Designing an antibody against a Bacteroides ovatus Arm DNA-binding domain-containing protein

The target was an Arm DNA-binding domain-containing protein from Bacteroides ovatus: MRQTFSLLFFLKKRQNHMEGLHPIMVRITINGESTEVSTGQKSLIANWNIRLHQCVGSSAKQTNLFLKSIRFRLNQIYYQQTLYGQMTTSKKVRDTFTGADKKCIIYYRYLNCIMRV

The starting antibody Fv, numbered sequentially along each chain, was: VH: DVQLQESGPSLVKPSQTLSLTCSVTGDSVTSDGWSWIRKFPGNRLEYMGYVFPNGFLIYNPSLKSRISITRDTSKNQYYLDLNSVTTEDTATYYCANTAGDYWGQGTLVTVSA VL: DIVLTQSPATLSVTPGNSVSLSCRASQSVSNYFHWYQQKSHESPRLLIKYVSERLSGIPSRFRGRGRGTRFRLSINSVETEDFGMYFCQQSAQLPPTFGGGTKLEIK

The two are predicted to dock like this:
């Protein structure tokens, strides 16, 4: 039986809009089980296209490139954890992405990777 | 019982596009990840790229924008296009699944004027 | 890219004797490290995944060990069918990279 893997970027709706900016989240779904993690990016609701799952407007390019880099990193983690037929979970992928399962050195690549030593 | 078979030209002229097909039997092309690997004269292996089941593509940065990997679910095939080839692209080209337990037989492609 | 350096380049051995092949990574690959065999006129074949896990059908005389940056493949009591090329591969970072290979040949 094959694993399924999907990623969905979305805005997390805040109950109170003090600044009008909403966190952009990614939902990791593996074999029907989901977990969500912050991208560290934010967007106005008006600047977010729900159907395209990305920012729109004149300044969207930089944010969308960053989201693309997150998609690449999450695919890399999933691939690393499932290569040669190993199974994984959305929580394991999330924990590796955030560094919660080990400590890492922070490097200034892609700017928003959070890792610990 | 998964089997992979490469097909395409054995000779390509410099500056042209190298196009190869991998035919997959025994599994759906969307149910696994698929890769292209090449072996140069002198036994050096190079990972070229692959496609995840969800359609996400990862290419070796050394191939920059020259490489394209696509799938055709109706024919159960995936493809390699390598643009602007030079004699340094002469190699045996393999298709393989991501797990690395199914490989095509390989096809030698020579780039020569 | 992570560079894998295999040594020796060639090993000559009489069948029945044992050998060990080395692979060194330019940076840690944790346990995301694998061994391939390629015999003449054949496609590569994955032998061992994740350092030490033999694939189905691979004889127990093949054993892998190591971690981090230093890895070895041992073949106890080499048989005539074992001659060919052996490549290490890392999958810790993209792109996956291969070592330059060790040729195992009859003495």
């Amino acid at each position: 039986m094959r694993q399924t893997f999907s990623l969905l970027f979305f805005l997390k709706k805040r109950q109170n809009h003090m600044e009008g900016l909403h966190p952009i989240m990614v939902r990791i779904t593996i074999n029907g089980e989901s977990t969500e993690v912050s991208t560290g990016q934010k967007s106005l609701i008006a600047n977010w296209n729900i159907r395209l799952h990305q920012c729109v407007g004149s300044s969207a390019k930089q944010t969308n490139l960053f989201l693309k880099s997150i998609r690449f990193r999450l695919n890399q983690i999933y691939y690393q954890q499932t290569l040669y037929g190993q199974m994984t979970t959305s929580k394991k992928v999330r924990d590796t992405f955030t560094g919660a399962d080990k400590k890492c050195i922070i490097y200034y690549r892609y700017l928003n990777c959070i890792m610990r030593v | 019982d998964v089997q992979l078979q490469e097909s395409g030209p054995s000779l390509v002229k410099p500056s042209q596009t190298l196009s190869l097909t991998c035919s997959v039997t025994g599994d759906s092309v969307t149910s696994d990840g698929w890769s292209w690997i090449r072996k140069f004269p002198g036994n050096r292996l190079e990972y070229m790229g692959y496609v995840f089941p969800n359609g996400f593509l990862i290419y070796n940065p050394s191939l920059k924008s020259r490489i394209s990997i696509t799938r055709d679910t109706s024919k159960n095939q995936y493809y390699l296009d390598l643009n602007s080839v030079t004699t340094e692209d002469t190699a045996t080209y393999y298709c393989a699944n991501t797990a690395g337990d199914y490989w095509g037989q390989g096809t030698l492609v020579t780039v020569s004027a | 890219d992570i560079v894998l350096t295999q040594s020796p380049a060639t090993l000559s051995v009489t069948p029945g004797n044992s050998v060990s092949l080395s692979c060194r990574a330019s940076q840690s690959v944790s346990n995301y490290f694998h061994w391939y065999q390629q015999k003449s006129h054949e496609s590569p074949r994955l032998l061992i995944k994740y350092v030490s896990e033999r694939l189905s059908g691979i004889p127990s005389r093949f054993r892998g060990r190591g971690r981090g940056t230093r890895f070895r493949l041992s073949i106890n009591s080499v048989e005539t069918e074992d001659f060919g090329m052996y490549f290490c591969q890392q999958s810790a970072q993209l792109p996956p990279t291969f070592g330059g290979g060790t040729k195992l040949e009859i003495k």

All structures and binding outcomes here were computational predictions, not laboratory measurements.

After the first substitution, heavy-chain F56I, the binder was predicted to bind more loosely. F56, in CDR-H2, had rested against the target's helical residues F72 and N75, and isoleucine left no reliable pose. A shorter, branched side chain probably could not replace the ring's broad surface.

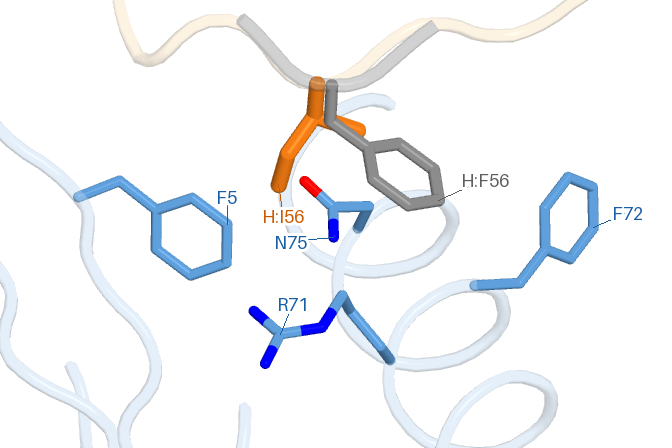
Heavy-chain F56I overlaid on the earlier pose near target F72 and N75, with the old side chain gray, the new one orange and target residues blue. These views use one predicted model apiece and draw its polar contacts as dashes; the text goes by what most predictions agree on, which may be fewer bonds.

Our calculations indicated that heavy-chain S31D with light-chain H34M disfavored complex formation. S31 had only grazed target R2, while H34 had lain against Y84 in a target loop. The variant could not be placed with confidence, and neither substitution could be blamed alone.

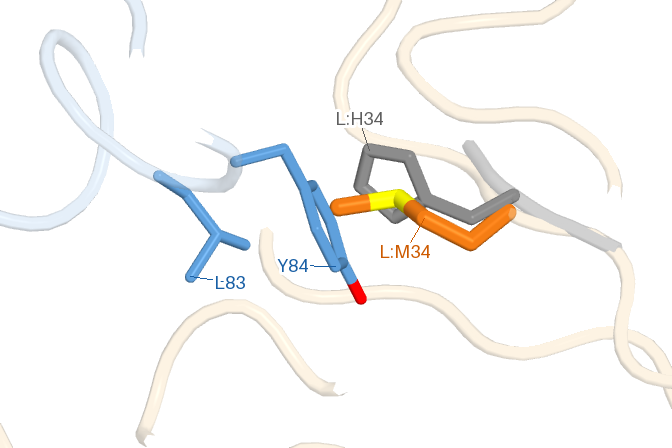
Light-chain H34M overlaid on the earlier pose beside target L83 and Y84.

In silico, heavy-chain I58L, A99S and D101G together raised predicted affinity, and all three passed into the current lead. L58 brushed target F72 and Q76, which I58 had not steadily reached. In CDR-H3, S99 stayed against target Y84 and position 101 still had no steady partner. Heavy-chain Y50 and F52 gained contact with target L83, and P53 with Y79, while light-chain Y50 lost L83. Closer CDR-H2 packing may have outweighed the losses.

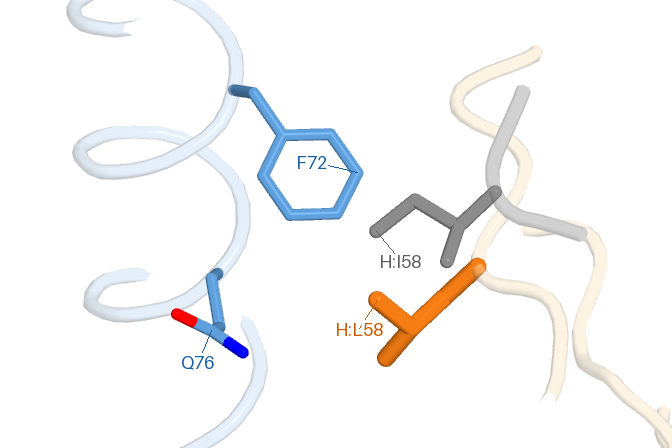
Heavy-chain I58L with target F72 and Q76.

Heavy-chain N54D and G101V with light-chain P96A presumably made a binder inferior to the current lead. N54, in CDR-H2, had hydrogen-bonded to target N75 and Y79. Aspartate kept N75 and formed a salt bridge with R71, but let go of Y79. V101 met target Y84, and A96 grazed Y79. The pose shifted and shed the CDR-H2 packing just gained, a cost the new contacts apparently did not cover.

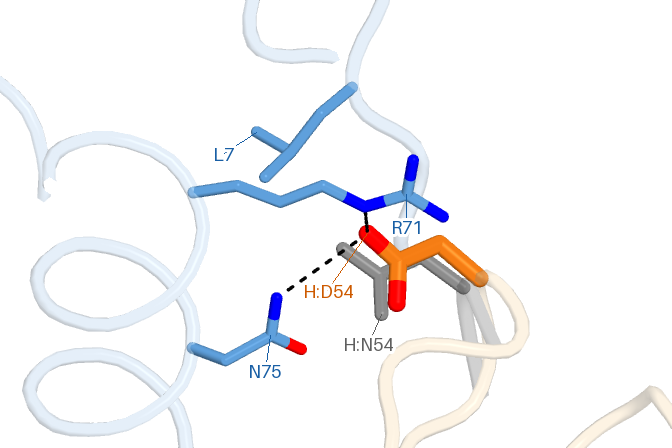
Heavy-chain N54D near target R71 and N75, with the old binder overlaid on the new pose.

With light-chain S91D and A92Y, both in CDR-L3, the binder was predicted to bind more tightly, and it became the current lead. D91 settled against target L83, which serine had only skimmed. Y92 lightly touched target Q80 and K103, giving up a backbone hydrogen bond to Q80. Elsewhere, heavy-chain Y47 and T98 gained hydrogen bonds to target Y84, and light-chain Y50 regained one to the L83 backbone. A firmer hold on this loop may explain the gain.

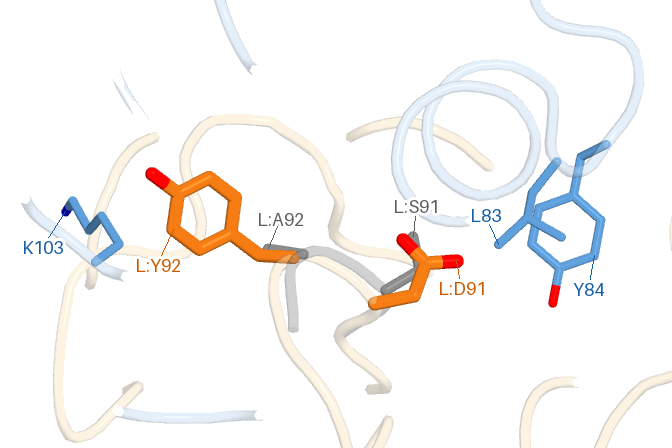
Light-chain S91D and A92Y near target L83, Y84 and K103, with the old binder overlaid on the new pose.

The calculations indicated that heavy-chain D32G and S99A strongly disfavored the complex. No dependable pose emerged. D32 had no steady target contact, and S99 had bonded to target G85 through its backbone, which alanine also has. The contacts offered no explanation, though altered loop shapes might.

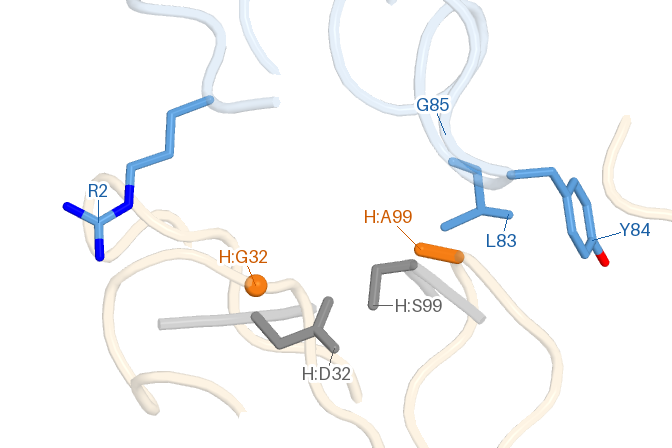
Heavy-chain S99A and D32G with target R2, L83, Y84 and G85.

In silico, heavy-chain F56L, T98Y and S99L lowered the expected affinity sharply. F56 had by now covered target F72, N75, Q76 and Y79, whereas leucine only grazed N75. In a different pose, Y98 lay against target F72 and Q76, and L99 brushed Q80. The backbone bonds from these two positions to Y84 and G85 were gone, suggesting that both the helix and the loop had lost their anchors.

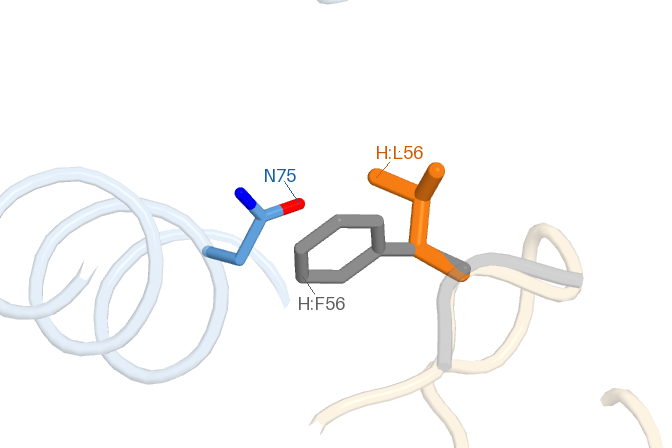
Heavy-chain F56L near target N75, with the old binder overlaid on the new pose.

Light-chain F33L presumably left the binder far behind the current lead. Neither side chain steadily touched the target, yet the pose changed. Position 33 lies in CDR-L1 between Y32 and H34, which met target Q80 and Y84 in the starting design, so its ring may have supported them from within.

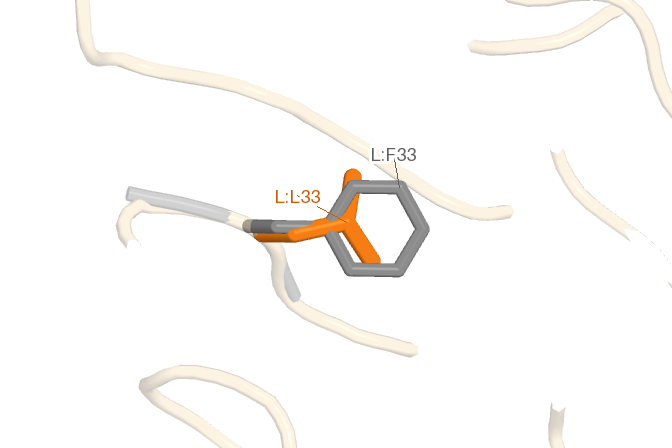
Light-chain F33L, with the old binder overlaid on the new pose and no target residue close enough to draw.

After light-chain Y50F, the binder was expected to bind much more loosely. This CDR-L2 tyrosine had hydrogen-bonded to the backbone of target L83 and rested against Y84 and Q86. Phenylalanine kept only the Q86 contact. Since the two differ by a single hydroxyl, that hydrogen bond was probably important.

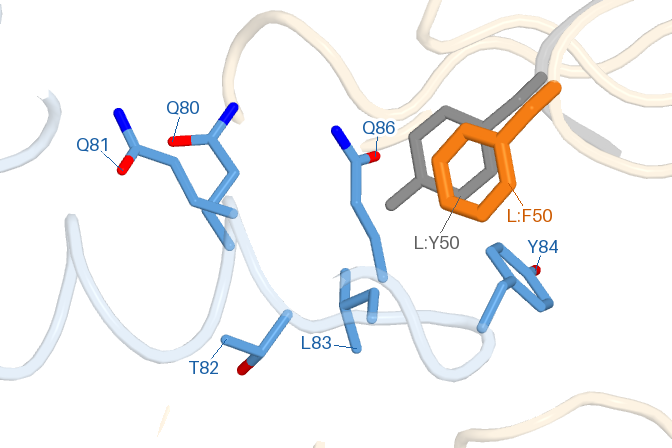
Light-chain Y50F with target Q80, Q81, T82, L83, Y84 and Q86.

Our calculations indicated that heavy-chain P53L weighed heavily against complex formation. The proline had sat against target Y79, and leucine gave no trustworthy pose. Proline restricts the backbone, so it may have held CDR-H2 in a shape that suited the helix.

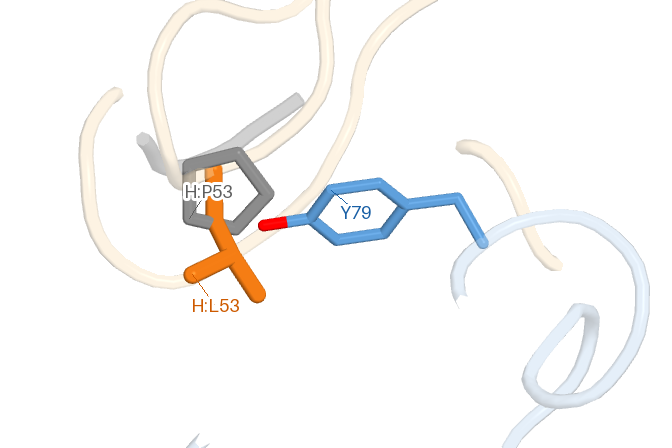
Heavy-chain P53L overlaid on the earlier pose beside target Y79.

In silico, heavy-chain F56V and G101F with light-chain H34L cut predicted affinity steeply, leaving the pose uncertain. They removed the ring covering the target helix, added bulk where glycine had skimmed target Y84, and replaced the histidine beside Y84. Any of these could have contributed.

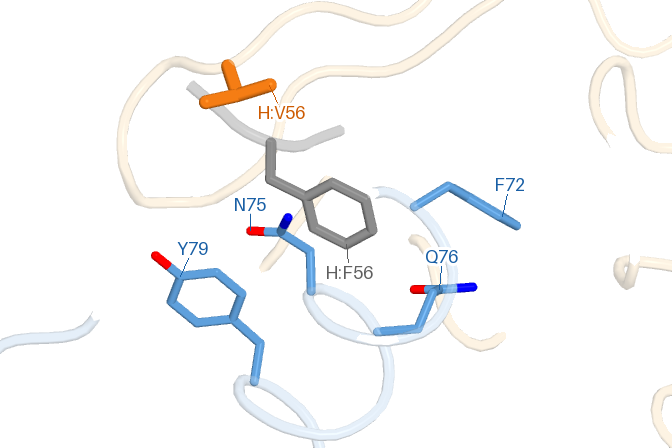
Heavy-chain F56V with target F72, N75, Q76 and Y79.

Heavy-chain Y50D, F52S and F56Y presumably made the binder much worse than the current lead. It had no convincing pose. Y50 had lacked a steady contact, but F52 had leaned on target Y79 and F56 on the surrounding helix. With two other CDR-H2 rings removed, the trial could not show whether tyrosine was tolerable at 56.

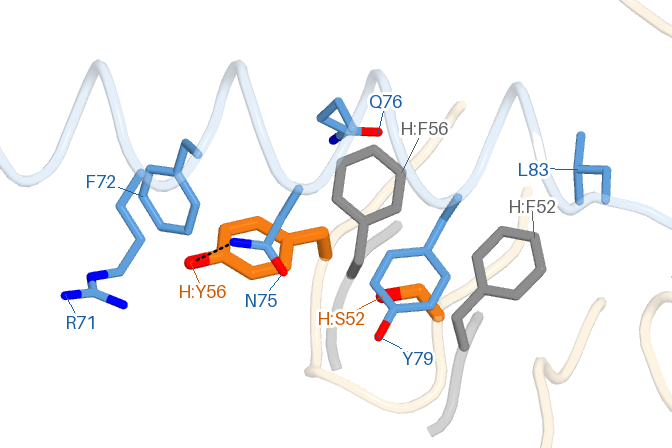
Heavy-chain F56Y and F52S with target R71, F72, N75, Q76, Y79 and L83.

With heavy-chain F52Y and N54Q plus light-chain Y50R, the binder was predicted to bind far more weakly and could not be reliably placed. Both heavy-chain positions had contacted target Y79, and even an added hydroxyl or a longer amide might disturb that fit. The loss of light-chain Y50, already costly alone, could also have been enough.

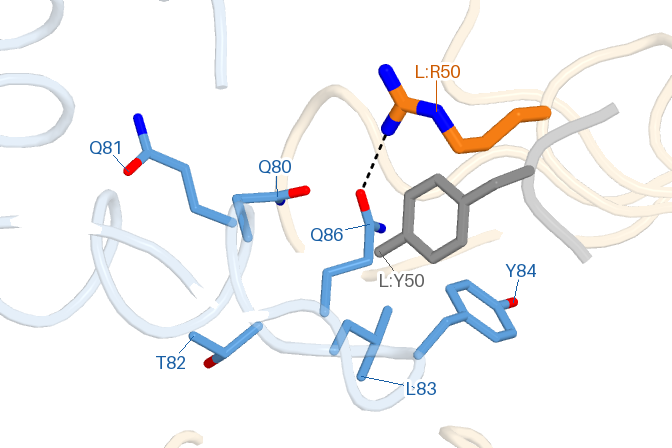
Light-chain Y50R with target Q80, Q81, T82, L83, Y84 and Q86.

The calculations indicated that light-chain Y50K and E53D greatly disfavored binding. Lysine only brushed target Q86 and made no bond to the L83 backbone, while the shorter D53 lost glutamate's faint touch on Q86. A flexible amine apparently could not stand in for a hydroxyl held on a rigid ring, though D53 may have shared the blame.

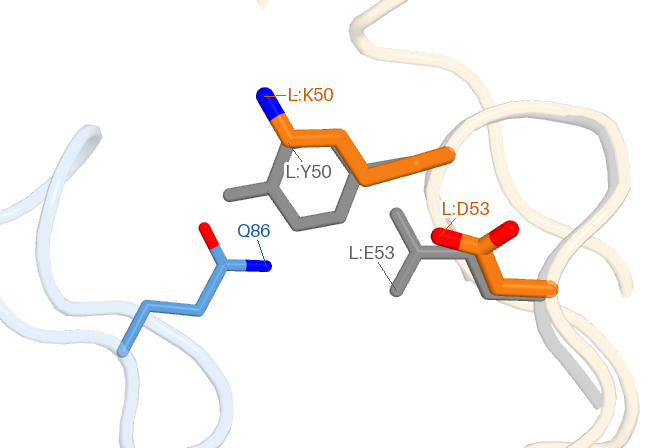
Light-chain Y50K and E53D near target Q86, with the old binder overlaid on the new pose.

In silico, light-chain V51A reduced the expected affinity substantially and left no credible pose. Valine had made no steady target contact, so any effect was probably indirect, perhaps through the positioning of neighboring Y50.

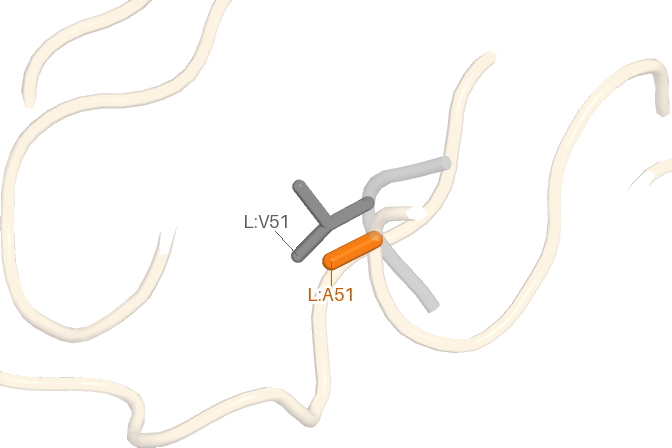
Light-chain V51A, with no target residue close enough to draw.

Heavy-chain G101E with light-chain D91S and Y92D presumably put the binder well below the current lead. E101 found no steady partner. S91 and D92 each made a backbone hydrogen bond with target Q80, but position 91 no longer pressed on L83. The three hydrogen bonds to target L83 and Y84 that had arrived with D91 and Y92 vanished, again suggesting that the hold on the loop mattered.

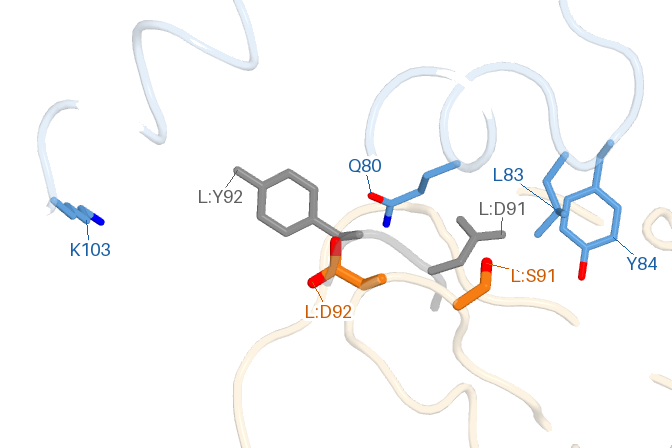
Light-chain D91S and Y92D with target Q80, L83, Y84 and K103.

After light-chain P96A alone, the binder was predicted to bind more tightly, and this variant became the current lead. Neither residue at this CDR-L3 position steadily touched the target, and light-chain Y50 lost its packing against Y84, so the contacts did not explain the gain. The same substitution had been part of a losing trial, with other changes and on an earlier design.

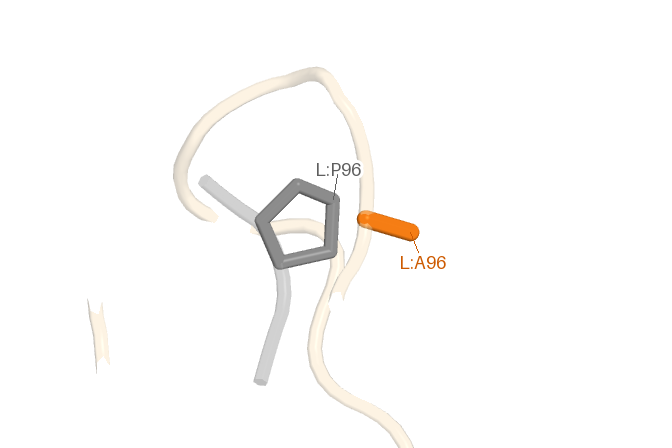
Light-chain P96A, with no target residue close enough to draw.

Our calculations indicated that heavy-chain N54I strongly disfavored complex formation. Asparagine had hydrogen-bonded to target N75 and Y79, and isoleucine produced no reliable pose. Its hydrocarbon side chain cannot form such bonds, which probably accounted for the loss.

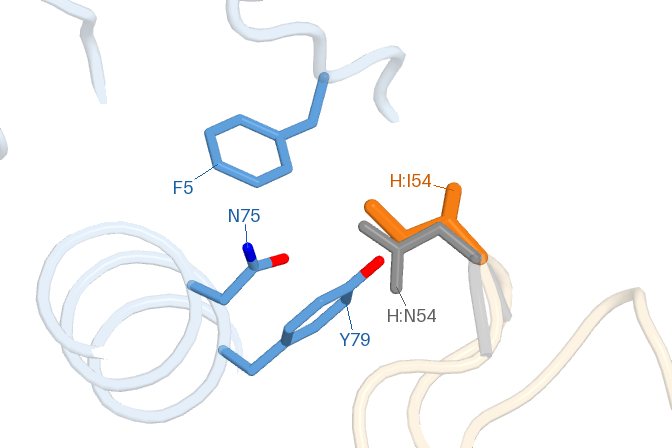
Heavy-chain N54I overlaid on the earlier pose near target F5, N75 and Y79.

The best design carried heavy-chain I58L, A99S and D101G and light-chain S91D, A92Y and P96A. It was predicted to bind far better than the start, with a confidently modelled interface.

Its sequence was: VH: DVQLQESGPSLVKPSQTLSLTCSVTGDSVTSDGWSWIRKFPGNRLEYMGYVFPNGFLLYNPSLKSRISITRDTSKNQYYLDLNSVTTEDTATYYCANTSGGYWGQGTLVTVSA VL: DIVLTQSPATLSVTPGNSVSLSCRASQSVSNYFHWYQQKSHESPRLLIKYVSERLSGIPSRFRGRGRGTRFRLSINSVETEDFGMYFCQQDYQLPATFGGGTKLEIK

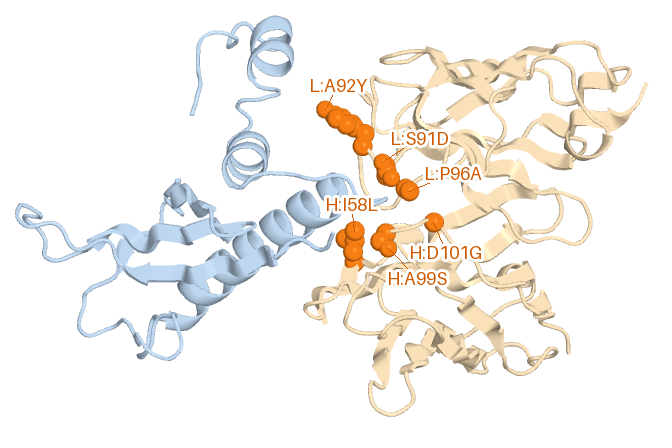
The whole final complex, with the target pale blue, the binder pale orange and side chains that differ from the start as orange spheres.

The predictions favored a binder that held both the target's helix and the loop after it. Along F72, N75, Q76 and Y79, they favored heavy-chain phenylalanines at 52 and 56, proline at 53 and leucine at 58 for packing, with the short amide of N54 for hydrogen bonds. At the loop, target Y84 was enclosed by light-chain H34, Y36, L46, K49 and Q89, a mix of packing and hydrogen-bonding side chains. Target L83 took a backbone bond from light-chain Y50 and packing from D91, while heavy-chain T98 and S99 paired with the backbone of Y84 and G85. Heavy-chain D27 added a salt bridge to target R2.

The predictions argued against aliphatic residues at heavy-chain 54 and 56 and leucine at 53, against losing the tyrosine at light-chain 50, and against shrinking light-chain F33 or V51, despite their lack of steady target contact. Larger residues in place of heavy-chain G101 also fared poorly, though only ever alongside other substitutions.